# Substitutions in an antibody Fv against a UVR domain-containing protein

The target is a UVR domain-containing protein from Pentapetalae.

Target sequence: MTRIRSIKEEIDGVNEDMEAAERAYDLSRAAELKYGTLMSLQRHLGEAEKNLSEYRKSGKYFLREEVTDLDIAEIVNK

Starting Fv, numbered sequentially along each chain: VH: EVQLVESGGGLVQPGGSLRLSCAASGYIFDDHMNHWVRQAPGKGLEWIGGIFPEIGVAIFSPKFKGRFTISADTSKNTAYLQMNSLRAEDTAVYYCARDSDDGNLAYWGQGTLVTVSS VL: DIQMTQSPSSLSASVGDRVTITCRASSSYSFLDSHWYQQKPGKAPKLLIYSTYNLQSGVPSRFSGSRSGTDFTLTISSLQPEDFATYYCQQDYAGYTFGQGTKVEIK

The predicted pose of the binder on its target:
């Protein structure tokens, strides 16, 4: 959940940056954002969604993210 | 079996140009990004850039923009690295690699040596 | 882009030792992964670990990967003579960035 949300938020920011580059006629930057940055994020999103689906089917919830989420929660509690 | 074979390396003088080729087989060439990575003698790996062969769009590490270009011929399943205004620090083994769906470089060629020297 | 700062630059260890190599990312994105490669002299790099945790097919189970915050770690649980090599990390967000490498020497 947190990983997928973070990727989606970054995608939204990259889309805004890409549209701004197009409005400024900076077509080289728009291409780098579209074919470099955005495609990388979409690949990571697809992997994160696939991993979440596999964890839910296997019953091994939070195997990859459990330490990160638990570490954050433990720090906040103390 | 995925195979990548680099060619075109050799000795070239400073200021010269050289074109490297990467012949690909064992997969659908158009479906995967093709990358160039170099390694100077005794040094680490350095990503140069990559190309999406189907659409002909190349992206580069900021260090290499301007002197190096990447192209692909989808009819020959071959990617190219054009290197211009070569300098001694461009002496390296040049690898081509295919990206995987996970953002890693699982498939590498054997490398081709480029030596820039008088 | 994201820089990967790898440490140590080299190490020397005995057969059977536990070896740990670390890459620190310059950014804290939760989705960031590291891939790990082994390279022997005169050979192309060989993928060991992909997406931080996953062992590549055919790689011995003594290799493992982990992450804590911005630190990505490759561990060799019991060093073998064939593990003499240089190891590299790599990230793939907004370009491809390698760590500078860690040379592992076997005594």
């Amino acid at each position: 959940m947190t990983r997928i949300r973070s990727i989606k938020e970054e995608i939204d920011g990259v889309n805004e940056d890409m549209e701004a580059a197009e409005r400024a006629y900076d077509l080289s930057r728009a291409a780098e954002l579209k074919y470099g940055t955005l495609m990388s994020l979409q690949r990571h999103l697809g992997e994160a969604e696939k991993n979440l689906s596999e964890y839910r089917k296997s019953g091994k919830y939070f195997l990859r993210e459990e330490v990160t989420d638990l570490d954050i929660a433990e720090i906040v509690n103390k | 079996e995925v195979q990548l074979v680099e060619s075109g390396g050799g000795l070239v003088q400073p200021g010269g140009s050289l074109r490297l080729s990467c012949a690909a087989s064992g997969y659908i060439f158009d479906d995967h990004m093709n990358h160039w990575v170099r390694q100077a003698p005794g040094k680490g790996l350095e990503w140069i850039g990559g190309i999406f062969p189907e659409i002909g769009v190349a992206i580069f590490s900021p260090k290499f923009k301007g002197r190096f270009t990447i192209s692909a011929d989808t009819s020959k399943n071959t990617a190219y690295l054009q290197m211009n205004s070569l300098r001694a620090e461009d002496t390296a083994v040049y690898y081509c690699a295919r990206d995987s769906d996970d953002g890693n470089l699982a498939y590498w060629g054997q490398g081709t040596l480029v030596t820039v020297s008088s | 882009d994201i820089q990967m700062t790898q440490s140590p630059s080299s190490l020397s260890a005995s057969v059977g030792d536990r070896v740990t190599i670390t890459c620190r990312a310059s950014s804290s994105y939760s989705f960031l992964d590291s891939h790990w490669y082994q390279q022997k002299p005169g050979k192309a790099p060989k993928l060991l670990i992909y997406s931080t945790y996953n062992l590549q097919s055919g790689v011995p189970s003594r290799f493992s990967g982990s992450r804590s915050g911005t630190d990505f770690t490759l561990t060799i649980s019991s060093l073998q003579p064939e593990d003499f090599a240089t190891y590299y990390c790599q990230q793939d967000y907004a370009g491809y960035t390698f760590g500078q490498g860690t040379k592992v020497e076997i005594k």

All structures and effects described here come from computational predictions of the interface, and none has been measured.

## Across the VH and VL loops

The first variant combines VH D99N, VL Y29R and VL Y53N, and it is predicted to bind about as well as its parent, the starting design. It removes a negative charge from CDR-H3 and replaces tyrosines in CDR-L1 and CDR-L2. Neither Fv can be placed reliably on the target, so there are no contacts to compare. The parent, meaning the best design so far, stays the same.

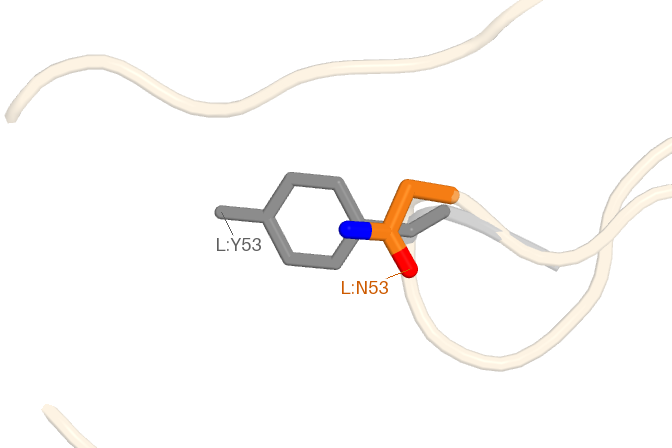
VL Y53N, with the parent laid onto the variant's pose, the old side chain in gray and the new in orange; target residues, blue in the close-ups, are too distant to appear here. Here and below, any dashes link polar atoms that lie close in one sampled model; the text follows the consensus of the predictions, so the two can differ.

VH D101Y is predicted to bind worse. A small acidic side chain in CDR-H3 becomes a large aromatic one, but without a dependable pose we cannot tell whether charge or size matters. VH D101 is kept.

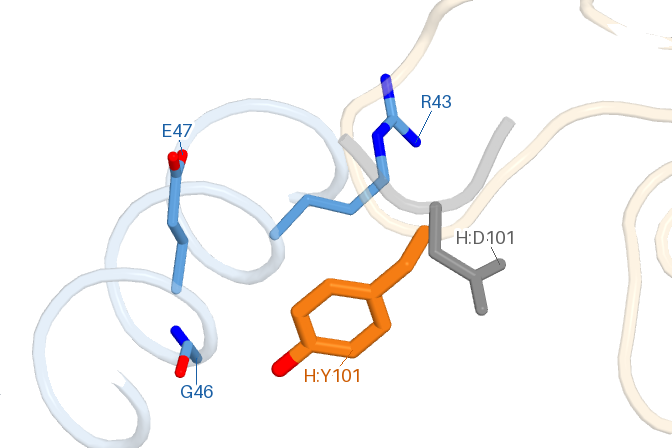
VH D101Y with target R43, G46 and E47.

Changing two neighbors in CDR-L3, VL D92T and VL Y93H, also makes predicted binding worse. The loop loses a carboxylate and trades a phenol for a smaller imidazole. The pose remains uncertain and the two effects cannot be separated. Both substitutions are dropped.

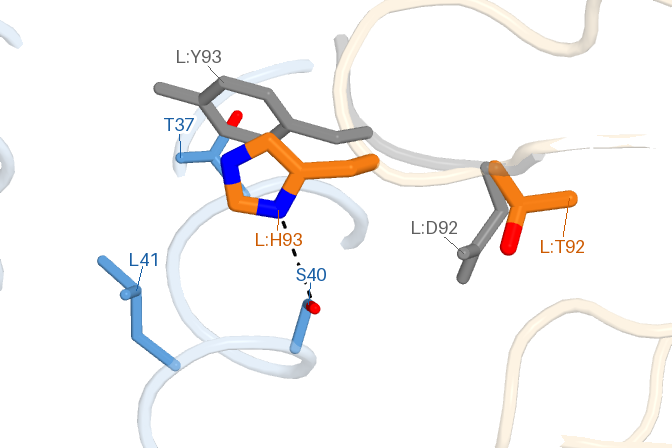
VL D92T and VL Y93H with target T37, S40 and L41, the parent laid onto the variant's pose.

## CDR-H2 and CDR-L2

With VH I59H, the Fv is predicted to bind worse than the parent. A branched hydrocarbon gives way to a more polar ring, though neither model is secure enough to show what that costs at the interface. The isoleucine stays.

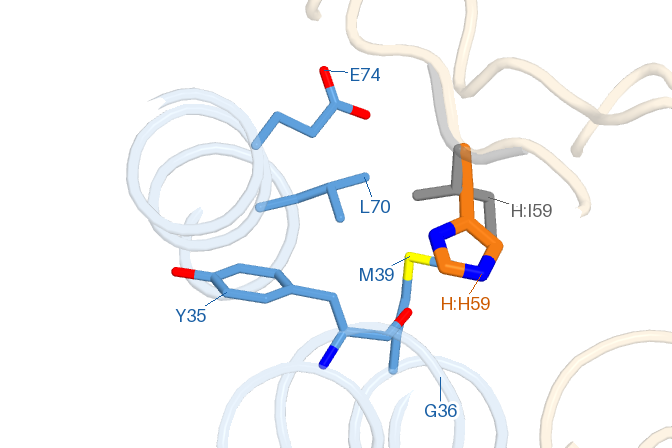
VH I59H with target Y35, G36, M39, L70 and E74, the parent superposed on the variant's pose.

VH V57L is likewise predicted to bind worse. Leucine adds just one carbon and moves the branch point away from the backbone. No trustworthy contacts explain the result, and the starting design remains the parent.

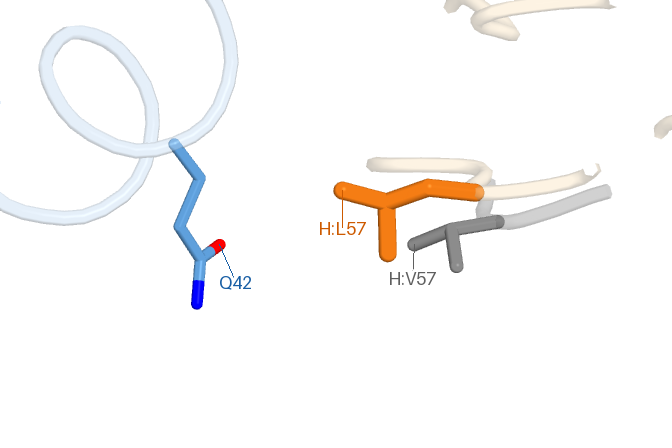
VH V57L beside target Q42, with the parent laid onto the variant's pose.

VL N54Y leaves predicted binding essentially unchanged. An aromatic ring replaces a small amide in CDR-L2, and the placement of the Fv is doubtful with either one. The substitution is not carried forward.

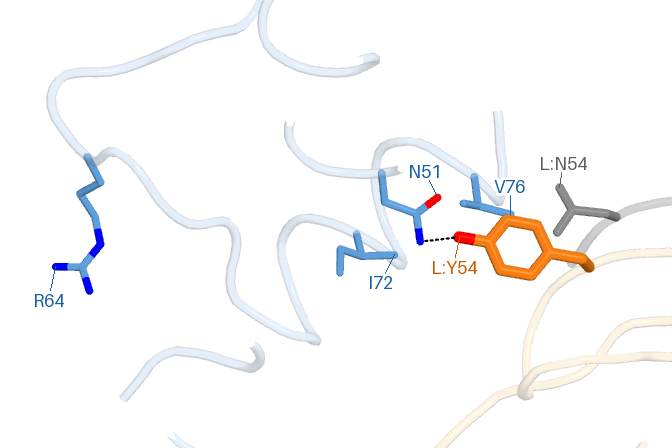
VL N54Y with target N51, R64, I72 and V76.

The VH F52D variant is predicted to bind better, and it becomes the parent. With phenylalanine at this CDR-H2 position there is no settled pose, whereas with aspartate the Fv takes up a defined position, in which VH D52 hydrogen-bonds to target Y35 and packs against it. A carboxylate is a good acceptor for a tyrosine hydroxyl, which a phenyl ring cannot match. That directional bond plausibly helps fix the loop on the helical surface of the target.

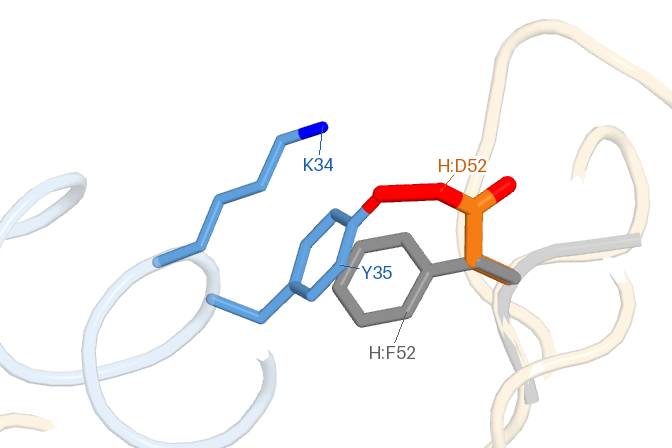
VH F52D with target K34 and Y35, the earlier Fv laid onto the variant's pose.

VH V57Y is predicted to bind far worse. In the parent, the valine only grazes target A31, and with tyrosine the Fv no longer has a reliable position. A light contact can look like an invitation to add bulk, but both leucine and tyrosine have now fared worse than valine, which suggests that there is little room here. VH V57 is retained.

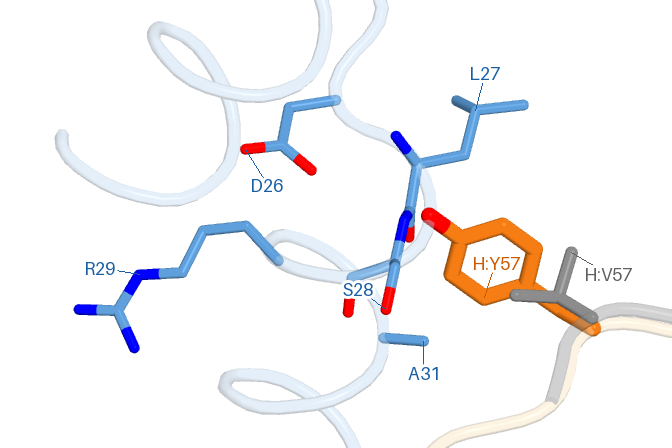
VH V57Y with target D26, L27, S28, R29 and A31, the variant laid onto the parent's pose.

Predicted binding is also worse with VH I59R. The isoleucine lies against target A31 and E32, and although an arginine could in principle pair with that glutamate, the variant gives no dependable pose in which to see it do so. Taken with the histidine result, this suggests that the position prefers a compact nonpolar side chain to a polar or charged one. The parent still carries only VH F52D.

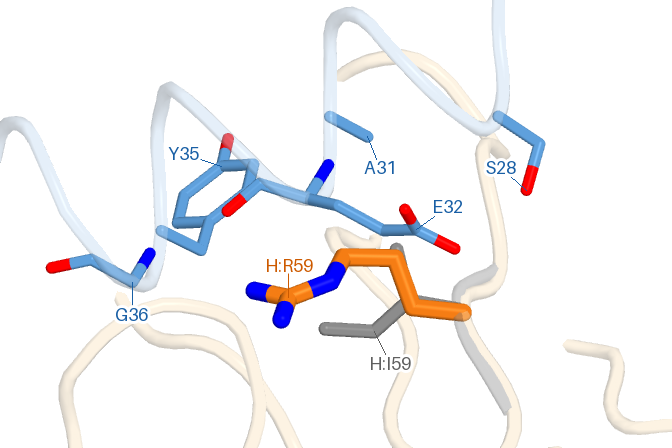
VH I59R with target S28, A31, E32, Y35 and G36, the variant superposed on the parent's pose.

## The loops around target Y35 and R43

VL D92K is predicted to bind better and is carried forward. The aspartate in CDR-L3 forms a salt bridge with target R43; the lysine gives that up and hydrogen-bonds to the backbone of target Y35. Contacts also appear in the other chain, where VH V57 now rests on target L27, the backbone of VH A58 hydrogen-bonds to target S28, and VH I59 packs against that same serine. The Fv seems to settle a little differently, so the gain may owe as much to these CDR-H2 contacts as to the lysine's own bond.

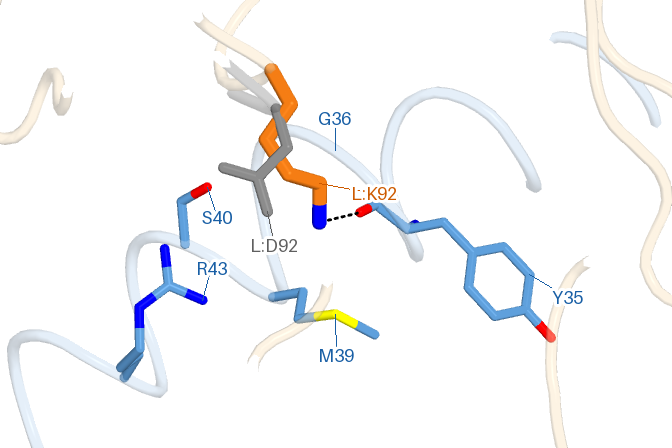
VL D92K with target Y35, G36, M39, S40 and R43.

A variant with VH D52N, VL F31I and VL Y53F is predicted to bind far worse. All three positions touch the target in the parent. VH D52 bonds to target Y35, VL Y53 bonds to target N77, and VL F31 nestles among target R3, I7, E10, L41 and H44 while its backbone hydrogen-bonds to that histidine. The variant has no reliable pose. An amide is a weaker acceptor than a carboxylate, isoleucine lacks a broad flat face, and phenylalanine has no hydroxyl, so any of the three could contribute. None is kept.

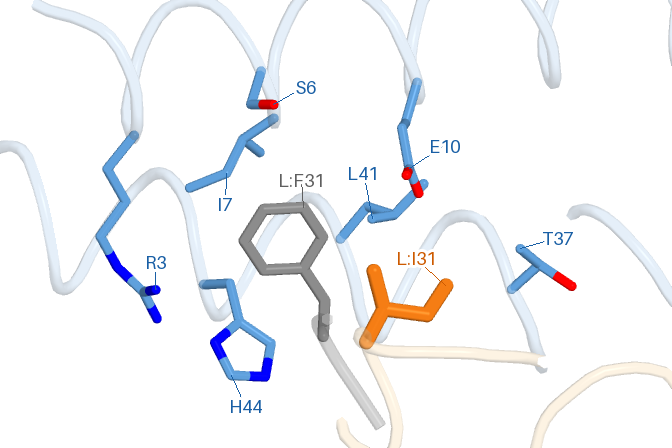
VL F31I with target R3, S6, I7, E10, T37, L41 and H44, the variant laid onto the parent's pose.

Combining VH A58H, VL D33Y and VL Y96S makes predicted binding much worse as well. In the parent, VL D33 makes a salt bridge with target R43 and a hydrogen bond with target H44, VL Y96 bonds to the backbone of target Y35, and VH A58 bonds through its own backbone to target S28. After the substitutions, the Fv cannot be placed with confidence. Losing the charge next to target R43 is an obvious suspect, but serine may be too short to stand in for tyrosine, and histidine may crowd CDR-H2. The parent is unchanged.

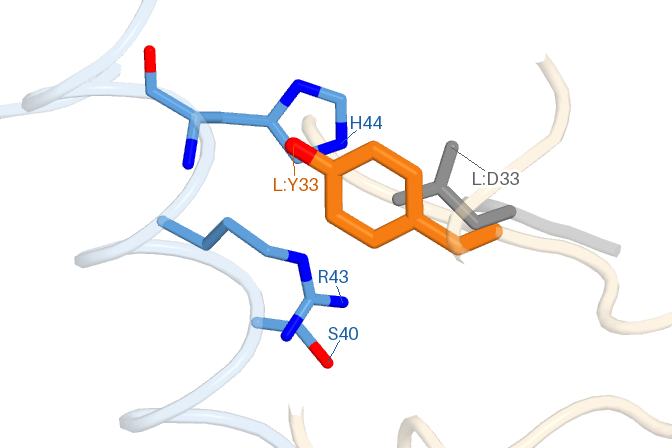
VL D33Y with target S40, R43 and H44, the variant overlaid on the parent's pose.

Together, VH M33G, VH D52E and VH V57I give an Fv that is predicted to bind far worse. The parent holds target Y35 with both VH M33 and VH D52, and VH V57 leans on target L27; the variant's position is uncertain. Glycine removes the methionine's packing surface, glutamate moves the carboxylate out by one carbon, and isoleucine again enlarges VH position 57. A disturbed fit around target Y35 is a reasonable guess, though the effects are not separable. All three are discarded.

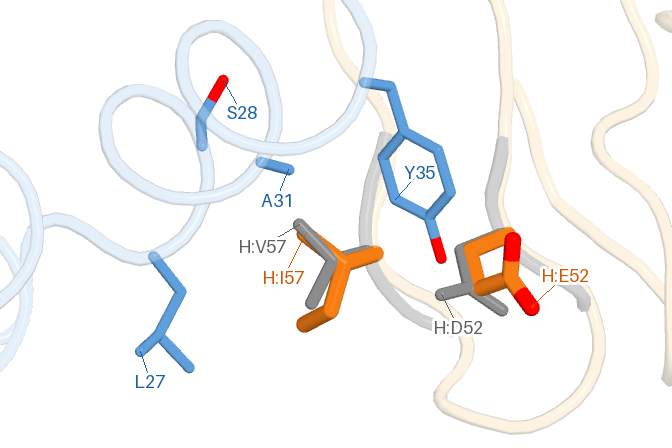
VH V57I and VH D52E with target L27, S28, A31 and Y35, the variant laid onto the parent's pose.

With VL N54R and VL Y96R, the Fv is predicted to bind better, and both arginines pass into the parent. VL N54 only brushes target E47, whereas the longer arginine forms a salt bridge with it, at the price of coming near the like charge of target R43. At VL position 96, arginine preserves the hydrogen bond that tyrosine makes to the backbone of target Y35, since it too carries a donor on a long side chain. The new salt bridge is the more visible change, but neither substitution is tested alone.

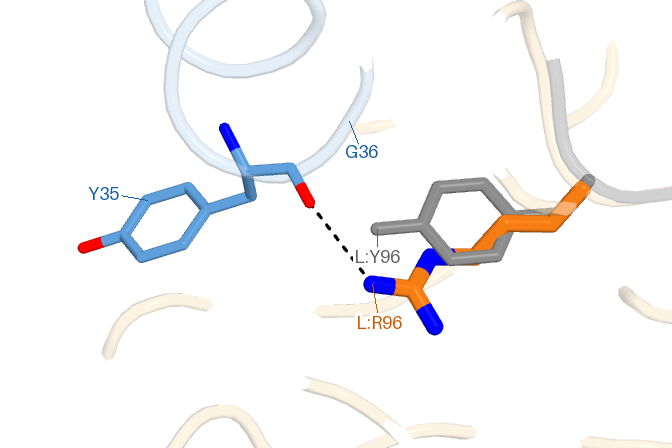
VL Y96R with target Y35 and G36.

## CDR-H3, CDR-L3 and CDR-L1

The variant carrying VH N104I, VL K92D and VL G95L is predicted to bind better, and it takes over as the parent. Neither VH N104 nor VL G95 has a consistent contact, but the new isoleucine packs against target R43 and the new leucine against target E32. Charged side chains have hydrocarbon stems, and these can make good partners for nonpolar residues. VL K92, which by now only skims target G36, T37 and S40, reverts to aspartate and recovers the salt bridge with target R43.

The rest of the interface adjusts too. VH I59 gains packing with target Y35, the framework residue VH K65 hydrogen-bonds to target S28, and the backbone of VH D102 bonds to target R43. In exchange, VH V57 leaves target L27, VH A58 loses its bond to target S28, and VL Y93 comes off target S40. Since lysine is the better residue at VL position 92 in the earlier single substitution, the preference there may depend on its neighbors, or the two nonpolar additions may be carrying the gain.

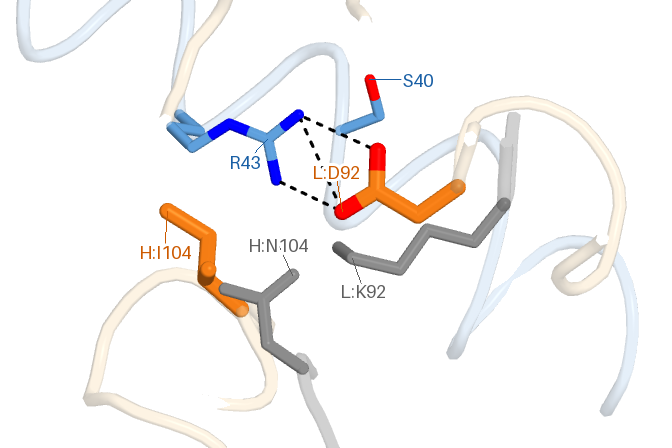
VL K92D and VH N104I with target S40 and R43.

VL F31W makes no appreciable difference to predicted binding. Tryptophan keeps the phenylalanine's packing against target R3, I7, E10, L41 and H44, along with the backbone hydrogen bond to target H44, and loses only the contact with target S6. The patch appears to accept either aromatic ring, with nothing gained from the larger one. The parent keeps its phenylalanine.

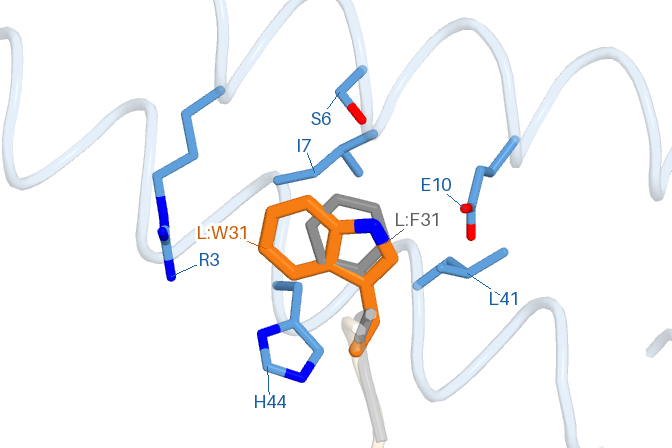
VL F31W with target R3, S6, I7, E10, L41 and H44.

The pair VH I104Y and VL Y93D is predicted to bind far worse, and neither is adopted. The isoleucine's packing against target R43 disappears, and the tyrosine finds no lasting contact in its place. VL Y93 lies on target T37 and L41 and hydrogen-bonds through its backbone to that threonine, whereas aspartate scarcely reaches it. Farther away, VH I59 parts from target Y35, and the hydrogen bonds from VH K65 to target S28 and from VL S51 to target E47 are lost, while the backbone of VL F31 gains one to target S40. Such scattered changes suggest that the whole Fv shifts, and either substitution could be responsible.

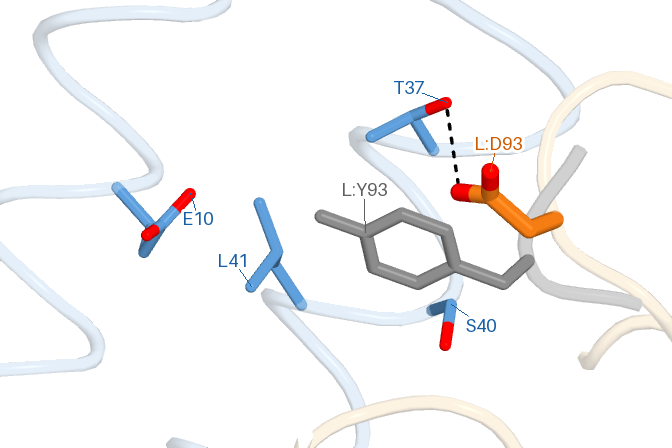
VL Y93D with target E10, T37, S40 and L41.

## The interface as a whole

The best design differs from the start by VH F52D, VH N104I, VL N54R, VL G95L and VL Y96R, with VL position 92 back at its original aspartate. It is predicted to bind far better than the starting Fv, although confidence in the modelled interface is only moderate.

Final Fv: VH: EVQLVESGGGLVQPGGSLRLSCAASGYIFDDHMNHWVRQAPGKGLEWIGGIDPEIGVAIFSPKFKGRFTISADTSKNTAYLQMNSLRAEDTAVYYCARDSDDGILAYWGQGTLVTVSS VL: DIQMTQSPSSLSASVGDRVTITCRASSSYSFLDSHWYQQKPGKAPKLLIYSTYRLQSGVPSRFSGSRSGTDFTLTISSLQPEDFATYYCQQDYALRTFGQGTKVEIK

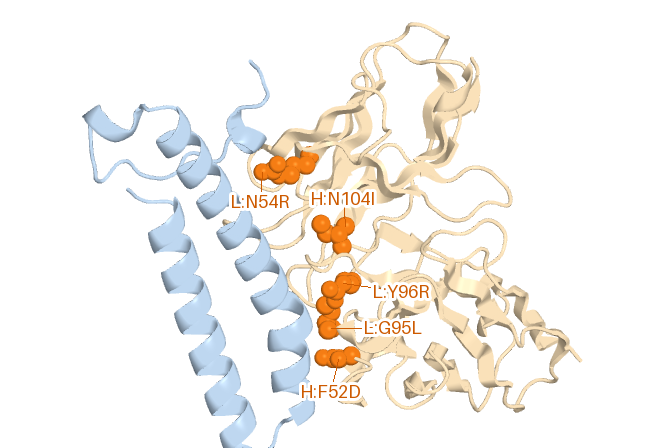
The final complex, with the target in pale blue, the Fv in pale orange and the side chains that differ from the start as orange spheres.

The predictions favor a binder that surrounds target Y35 and R43. Target Y35 takes a short acidic acceptor at VH D52, nonpolar packing from VH M33 and VH I59, and a long donor to its backbone at VL R96. Nearby, VL L95 covers target E32 and VH K65 bonds to target S28. Target R43 is met by the carboxylates of VL D33 and VL D92, the backbone of VH D102 and the aliphatic VH I104, while VL S51 bonds to both it and target E47. The charge at VL position 92 is less settled, as lysine also serves in an earlier parent, and VL R54 is not among the final model's steady contacts.

The models also favor aromatic rings at VL position 31, where phenylalanine and tryptophan do about equally well against target I7, L41 and H44, and probably at VL position 93, over target T37 and L41. They disfavor side chains larger than valine at VH position 57, and histidine or arginine at VH position 59. Combinations that alter VH D52 or VL D33, or that strip the packing from VH I104 and VL Y93, are predicted to bind far worse, so those residues are best preserved even though their individual shares in the losses are unknown.